A lone arginine stands on a loop beside the strands that form our binding site, on a DUF3168 domain-containing protein from Clostridium perfringens.

The target sequence: MINKKLIKALKELNIPVLYATRGNKTTFPLVVFNFIESPKYYGNTESKLSEYELLLNVYVDKNQVFELVKKIEDLMRINRFIQLPKIGAKFDDTLNVFNQPLEFKILIDEGDN

The starting minibinder, 72 residues long: MSQLELTAKFKKEDPKDFRQMRHAMQDIITKYGKVSPELATKKFEESIEGKPEEFREFAKRQFDKQLKIALQ

Computed backbone of the complex, before any changes:
């Protein structure tokens, strides 16, 4: 559910957006994401809110970091994900590209109300 | 205590360590999880070395769960 919502939000990027791991993908750019769930509010038996905290790792060549990251941030905002404080991108010596971590949260009504 | 309760506890009480664990877990699994699950486990254990035993046990259970998901 949440993984499908994220993949849909980033669909227009036309880059791989992968849950949990990159698998065999060695072509960049790509996004690997995971999430954790916490119950945020439970006060009405007819509806439940769940909070998801997402961590995206954006693997991208140096010359494209700023522009791709900005586009991802815009798409996430349009799709109502709330961005959490960002740390700086770091070069990944194993994959030979930059990794920009991005963190977001979103509240979801489990009944789609 | 359930894993959900422990997640909430460590997020609140040790937010910096919790965040570092999440970042390390995802990065290590992305880089090594499929190639060598054993190496990934070793690197994750090294990344939480020196943390309190209760936190390390929690982190290891989270890592094992996420590694299993990544290998499916």
């Amino acid at each position: 559910m949440i993984n499908k919502k994220l993949i849909k939000a980033l669909k227009e990027l036309n880059i791989p957006v992968l849950y949990a791991t990159r698998g065999n993908k060695t072509t960049f750019p790509l996004v690997v994401f995971n999430f954790i769930e916490s119950p945020k509010y439970y006060g009405n038996t007819e509806s439940k809110l769940s909070e998801y905290e997402l961590l995206l790792n954006v693997y991208v060549d140096k010359n494209q970091v700023f522009e791709l990251v900005k586009k991802i941030e815009d798409l996430m905002r349009i799709n109502r994900f709330i961005q959490l404080p960002k740390i700086g991108a770091k070069f990944d010596d194993t994959l030979n590209v930059f990794n920009q971590p991005l963190e977001f949260k979103i509240l979801i009504d489990e009944g789609d109300n | 205590m359930s894993q959900l309760e422990l997640t909430a506890k460590f997020k609140k009480e040790d937010p910096k360590d919790f965040r570092q664990m999440r970042h390390a877990m995802q990065d290590i699994i992305t880089k090594y999880g499929k190639v060598s699950p054993e190496l990934a486990t070793k690197k994750f254990e090294e990344s939480i070395e020196g943390k309190p035993e209760e936190f390390r046990e929690f982190a290891k259970r989270q890592f094992d769960k996420q590694l299993k998901i990544a290998l499916q």

Every structure here is computed, as is every verdict on whether binding rises, falls or holds. Mutations are always in the binder, and each mutant is compared with the best design so far, the parent sequence.

Would a mutant with Thr7 to Ser, His23 to Arg and Gln66 to Arg be predicted to bind better or worse? Thr7 grazes target Ile36, His23 rests on target Leu55 and Pro101 and hydrogen-bonds to Glu103, and Gln66 hydrogen-bonds to target Asn34. Far worse, by prediction. No reliable pose emerges, so we cannot single out a culprit.

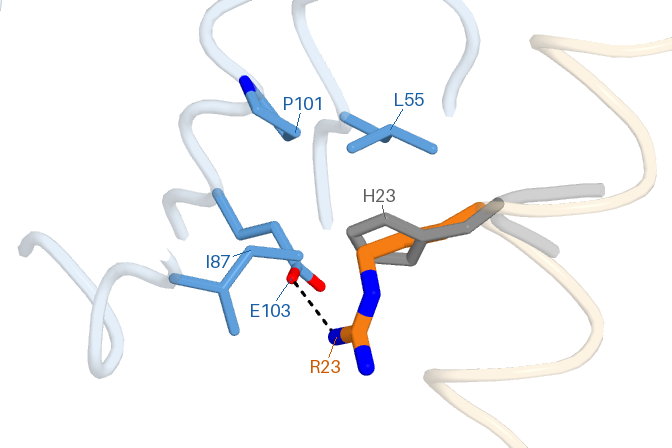
His23 to Arg near target Leu55, Pro101 and Glu103, with the old side chain gray, the new one orange and the target blue. Throughout, dashed lines are the polar contacts of just the one model drawn; the discussion ignores those that don't recur across predictions.

What verdict would you give Arg22 to Lys, Asp27 to Pro and Ile69 to Val? Binder Arg22 touches target Ile36 and hydrogen-bonds to the Glu53 backbone, Asp27 hydrogen-bonds to target Tyr59, and Ile69 leans on target Tyr19. Unfavourable; predicted binding goes down. Lysine makes salt bridges with target Glu53 and Glu103, and valine retains its contact, but proline gives up the hydrogen bond and may distort helix 2.

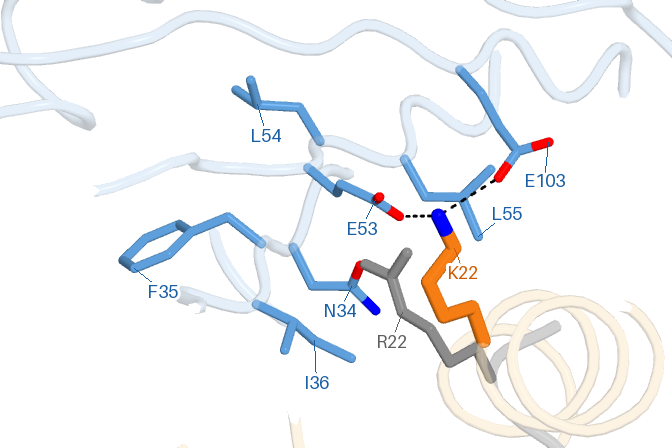
Arg22 to Lys beside target Ile36, Glu53 and Glu103.

Is Gln66 to His likely to hurt, given the glutamine's hydrogen bond to target Asn34? No, the predicted interaction stays about the same. Histidine preserves the bond and lays its ring against Asn34, apparently a fair substitute.

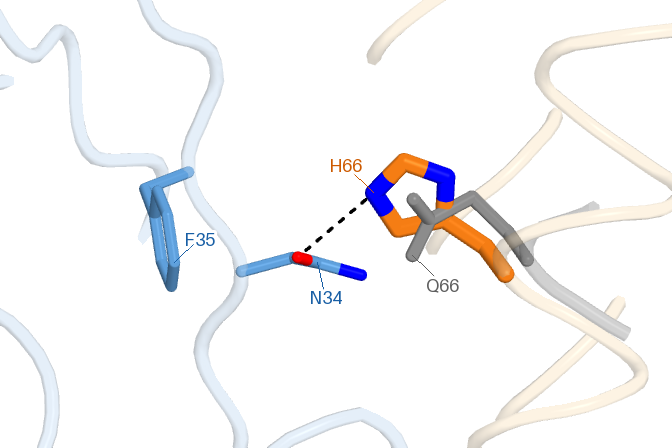
Gln66 to His beside target Asn34 and Phe35.

How would you classify Phe18 to Met, Gln26 to His and Ile69 to Phe? Phe18 contacts target Ile36, Ile69 meets target Tyr19, and Gln26 hydrogen-bonds to target Asn57 and the backbone of Val32, Asn34 and Leu55. Neutral for predicted affinity. Methionine only brushes Ile36, phenylalanine stays on Tyr19, and histidine hydrogen-bonds to target Tyr59 instead, so gains may offset losses.

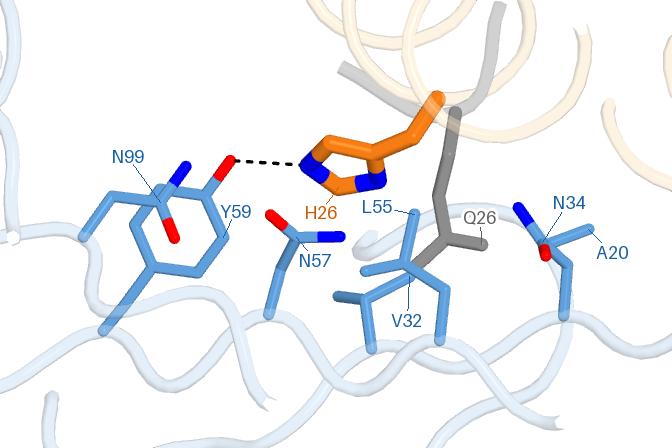
Gln26 to His among target Val32, Asn57 and Tyr59.

Are Arg19 to Ala, Ile29 to Arg and Ile69 to Val expected to let the binder engage the target more strongly? Arg19 pairs with target Glu103 and hydrogen-bonds to the Pro85 backbone, Ile29 skims target Ala20 and Thr21, and Ile69 touches target Tyr19. No, far less strongly, in the prediction, with no dependable pose. Removing a salt bridge could be costly, as could a charge where isoleucine may support the fold.

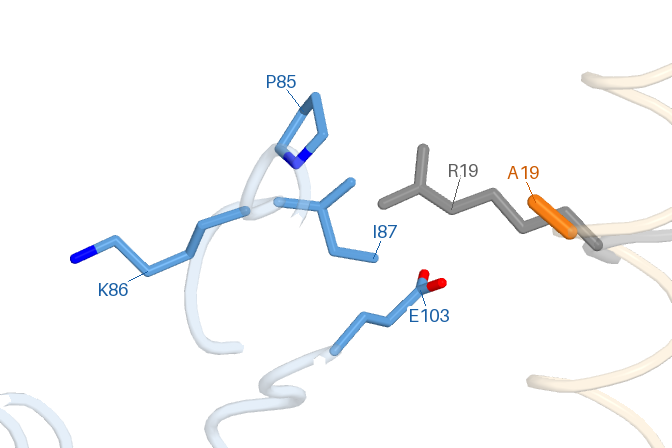
Arg19 to Ala near target Pro85 and Glu103.

Do Arg22 to His, Thr30 to Pro and Lys34 to Leu enhance computed affinity? Binder Arg22 reaches target Ile36 and Glu53, Thr30 lies against target Arg22 and Tyr59, and Lys34 touches target Gly23. No, predicted affinity is greatly diminished, and the complex cannot be placed with confidence. Proline, lacking a backbone NH, may disrupt the helix, though it is only one suspect.

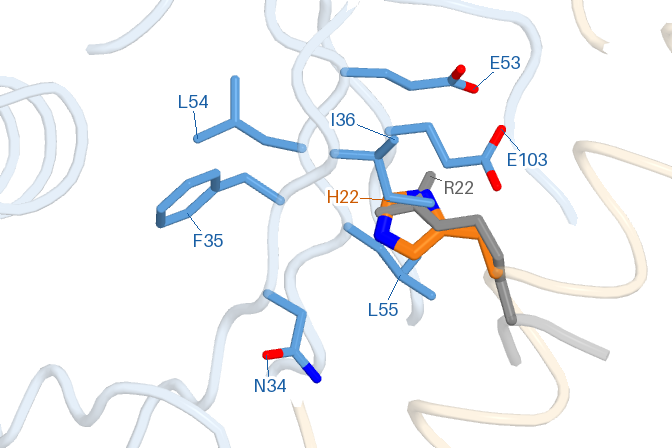
Arg22 to His near target Ile36, Glu53 and Leu55.

Would a mutant with Gln26 to Val, Lys31 to Arg and Ala70 to Asn be expected to bind better or worse? Gln26 hydrogen-bonds across the target's strands, Lys31 pairs with target Asp92, and Ala70 touches target Thr21. Worse, the model says. The pose shifts, with arginine keeping the salt bridge and asparagine bonding to target Tyr19 and Asn34. Valine's side chain cannot hydrogen-bond as glutamine and histidine do, which may contribute.

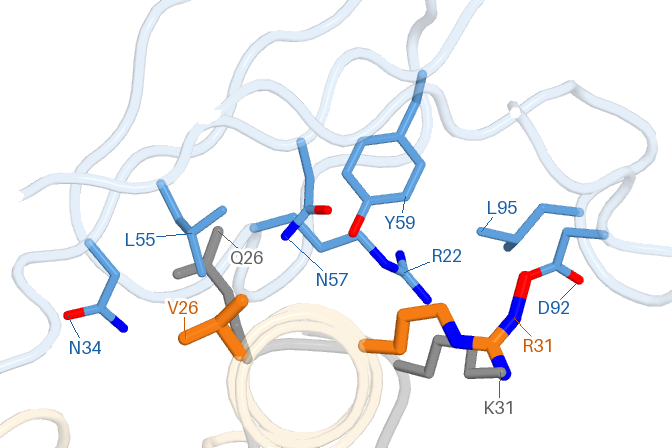
Gln26 to Val and Lys31 to Arg, with target Asn34, Leu55 and Asp92.

What is your verdict on Lys31 to Asp alone, where the lysine pairs with target Asp92 and rests on Thr94 and Leu95? Unfavourable; computed binding falls. Aspartate finds a salt bridge with target Arg22 but sits close to Asp92, and repulsion between the two acids probably outweighs the gain.

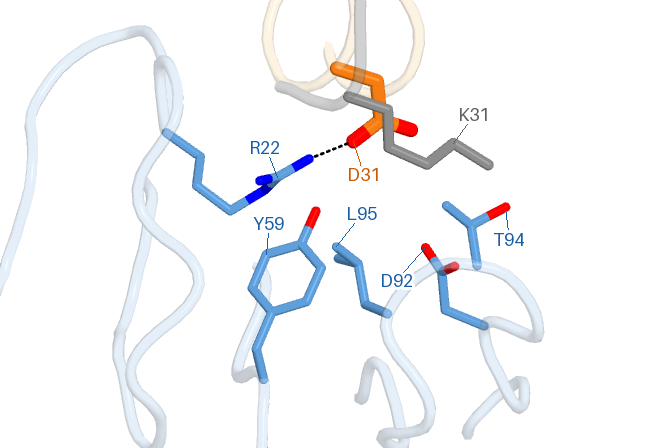
Lys31 to Asp near target Arg22 and Asp92.

Are Arg19 to Gln, His23 to Leu and Ile69 to Phe likely to hurt? Arg19 and His23 both bond to target Glu103, while Ile69 sits on target Tyr19. Yes, they are predicted to hurt badly, leaving no trustworthy pose. Phe69 appeared earlier in a neutral mutant, so suspicion falls on replacing Glu103's partners.

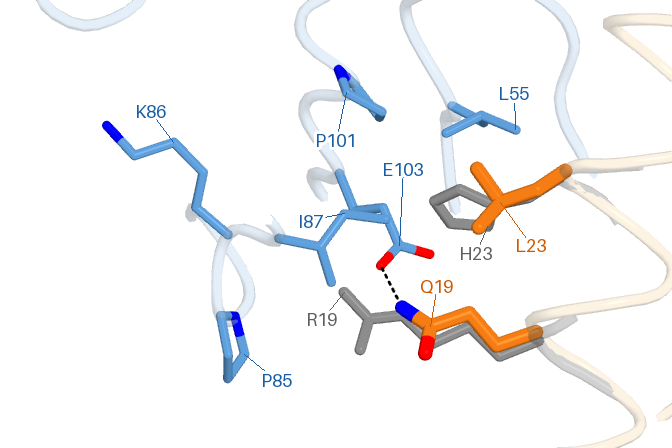
His23 to Leu and Arg19 to Gln around target Pro85, Pro101 and Glu103.

Where would you place His23 to Phe, Gln26 to Phe and Lys31 to Arg? The old residues bond to target Glu103, Asn57 and Asp92, respectively. Strongly affinity-reducing, by computation, and no convincing pose is found. Phenylalanine rings probably leave polar target groups without partners.

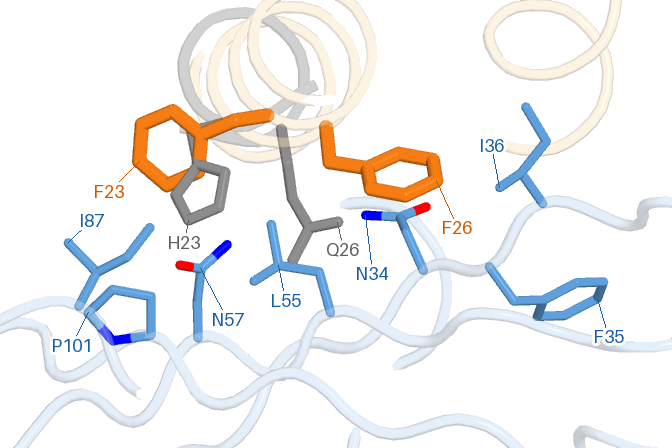
Gln26 to Phe and His23 to Phe near target Leu55, Asn57 and Pro101.

Will Thr30 to Asn tighten the modelled grip, when threonine touches target Tyr59 and makes a backbone hydrogen bond with target Arg22? No, the predicted grip is about as strong. Asparagine adds hydrogen bonds to target Asn57 and Tyr59, but binder Lys31 loses its salt bridge, perhaps cancelling the benefit.

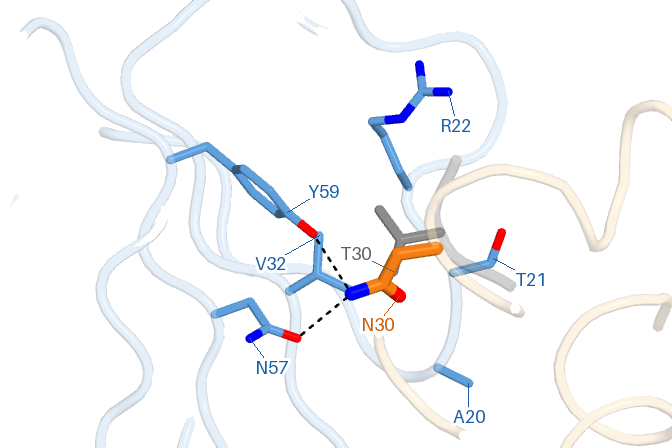
Thr30 to Asn among target Arg22, Asn57 and Tyr59.

Do Asp14 to Pro, Thr30 to Asp and Gln66 to His raise computed affinity? Asp14, in a loop, has no stable contact, Thr30 adjoins target Arg22 and Tyr59, and Gln66 bonds to target Asn34. Yes, predicted affinity is enhanced, and this mutant becomes the parent sequence. The pose shifts: Pro14 settles on target Glu53 and Leu84, Asp30 pairs with target Arg22, and His66 meets target Tyr19, Ala20 and Asn34 while bonding to the Phe35 backbone. Binder Phe10 also reaches target Glu51, Ile82 and Lys105. His66 alone was neutral, so the gain probably needs one or both companions.

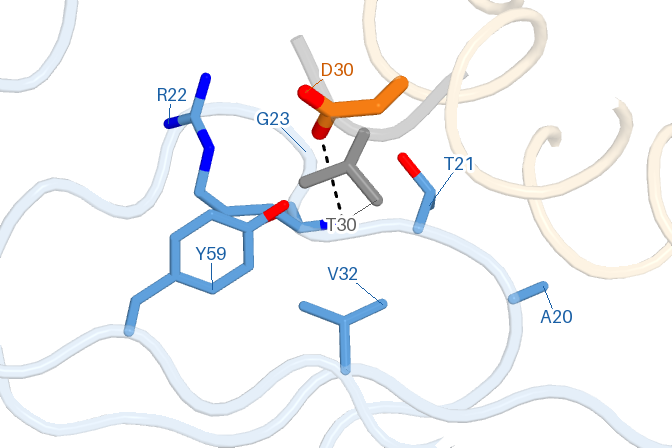
Thr30 to Asp beside target Thr21 and Arg22.

Would the Phe18 to Tyr mutant be predicted to bind better or worse, with the phenylalanine now lying on target Ile36, Pro39 and Glu53? Better, by prediction, and we carry it forward. Tyrosine stays on Ile36 and Pro39, while binder Asp30 trades its salt bridge for a hydrogen bond to target Thr21. The added hydroxyl has no evident partner, so the contacts leave the gain unexplained.

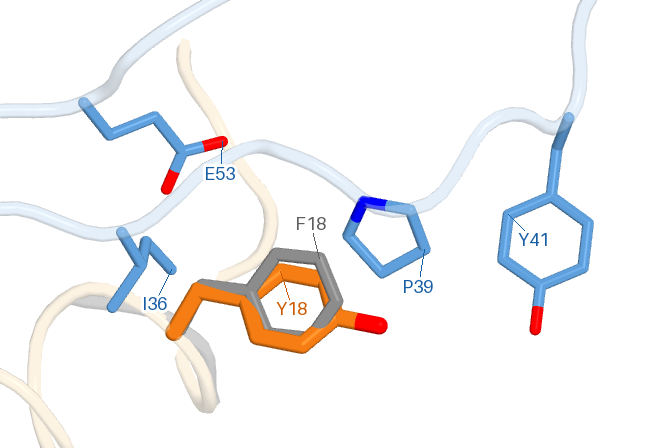
Phe18 to Tyr against target Ile36 and Pro39.

How would you judge Leu6 to Ile, at a helix 1 position with no lasting target contact? Neutral; computed binding is flat, so the parent sequence stands. Isoleucine reaches target Leu49, evidently too little to matter alone.

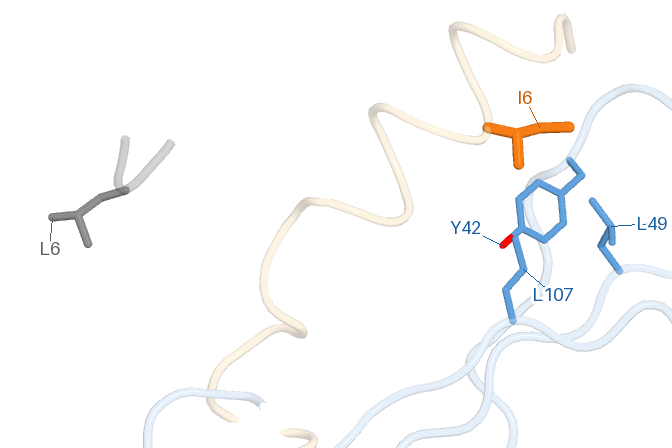
Leu6 to Ile near target Tyr42 and Leu49, with the old binder laid onto the new pose.

Might Glu13 to Tyr hurt, where the loop glutamate rests on target Pro85? Yes, it is predicted to. Tyrosine finds no steady partner, and binder Pro14 leaves target Glu53 and Leu84. The loop seems to be unseated, despite new salt bridges from binder Lys11.

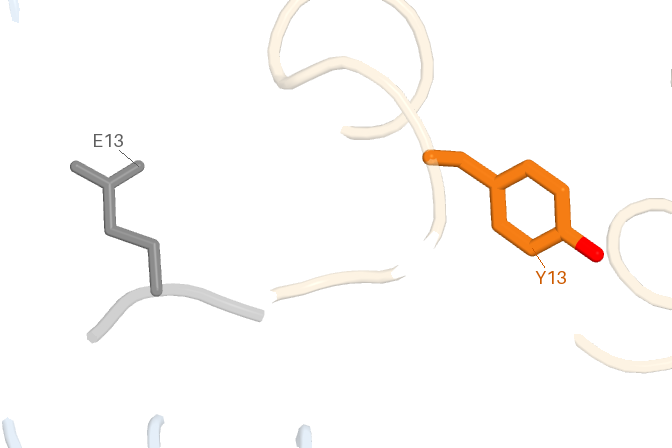
Glu13 to Tyr, with the old binder laid onto the new pose and no target residue near enough to draw.

How would you class Leu6 to Ile, Lys31 to Ser and Pro52 to Ser, none of which replaces a steady contact in the present pose? Affinity-enhancing, by prediction, giving a new parent sequence. Ile6 touches target Tyr42 and Leu49, and binder Lys9 gains target Lys40 and the Tyr41 backbone. Neither serine holds the target, yet Ile6 alone was neutral, so one or both may help indirectly.

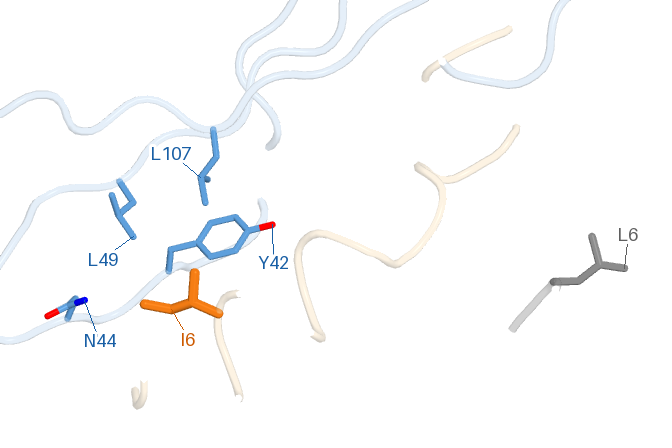
Leu6 to Ile beside target Tyr42 and Leu49, with the old binder laid onto the new pose.

Is the Asp30 to Asn mutant expected to engage more strongly, where aspartate hydrogen-bonds to target Thr21 and the Arg22 backbone? No, far less strongly, in the model. Asparagine keeps the backbone bond and swaps Thr21 for target Tyr59. Since it earlier only matched threonine, the negative charge near target Arg22 probably matters, even without a persistent salt bridge.

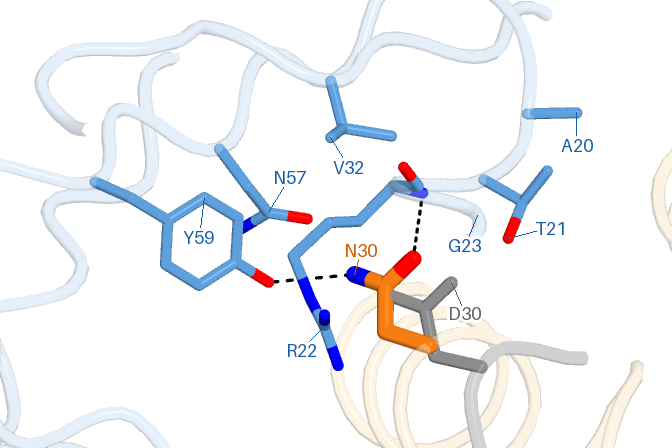
Asp30 to Asn among target Thr21, Arg22 and Tyr59.

The best design therefore carries Ile6, Pro14, Tyr18, Asp30, Ser31, Ser52 and His66, and is predicted to bind far better than the start, with a confidently modelled interface.

Its sequence: MSQLEITAKFKKEPPKDYRQMRHAMQDIIDSYGKVSPELATKKFEESIEGKSEEFREFAKRQFDKHLKIALQ

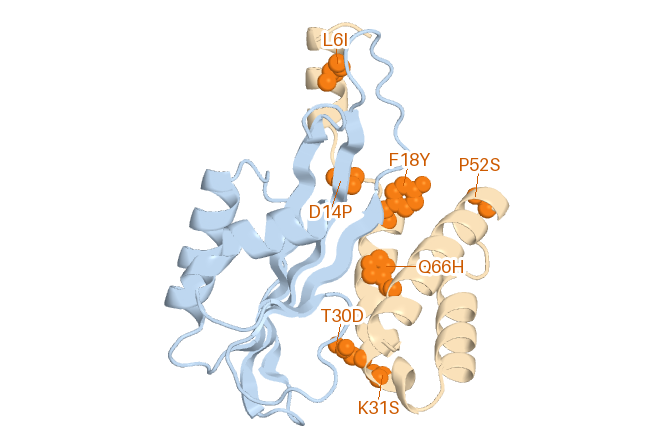
The final complex, with the target pale blue, the binder pale orange and the side chains that differ from the start as orange spheres.

So what does this target want? The predictions favor an acid at binder position 30, facing target Thr21 and Arg22, and tyrosine at 18, over target Ile36 and Pro39. Along the same helix, they favor keeping Arg19, Arg22 and His23 near the acidic patch of target Glu53 and Glu103, and a hydrogen-bonding side chain at 26 by target Asn57, though these positions changed only in combinations. The flanks rest on nonpolar and ring contacts: Ile6 and Phe10 around target Tyr42, Pro14 on target Leu84, and His66 and Ile69 on target Tyr19.

The predictions disfavor asparagine in place of Asp30, tyrosine at 13, and an acid at 31 when it faces target Asp92. More tentatively, they warn against proline in helix 2 and against trading that helix's polar contacts for hydrophobic side chains.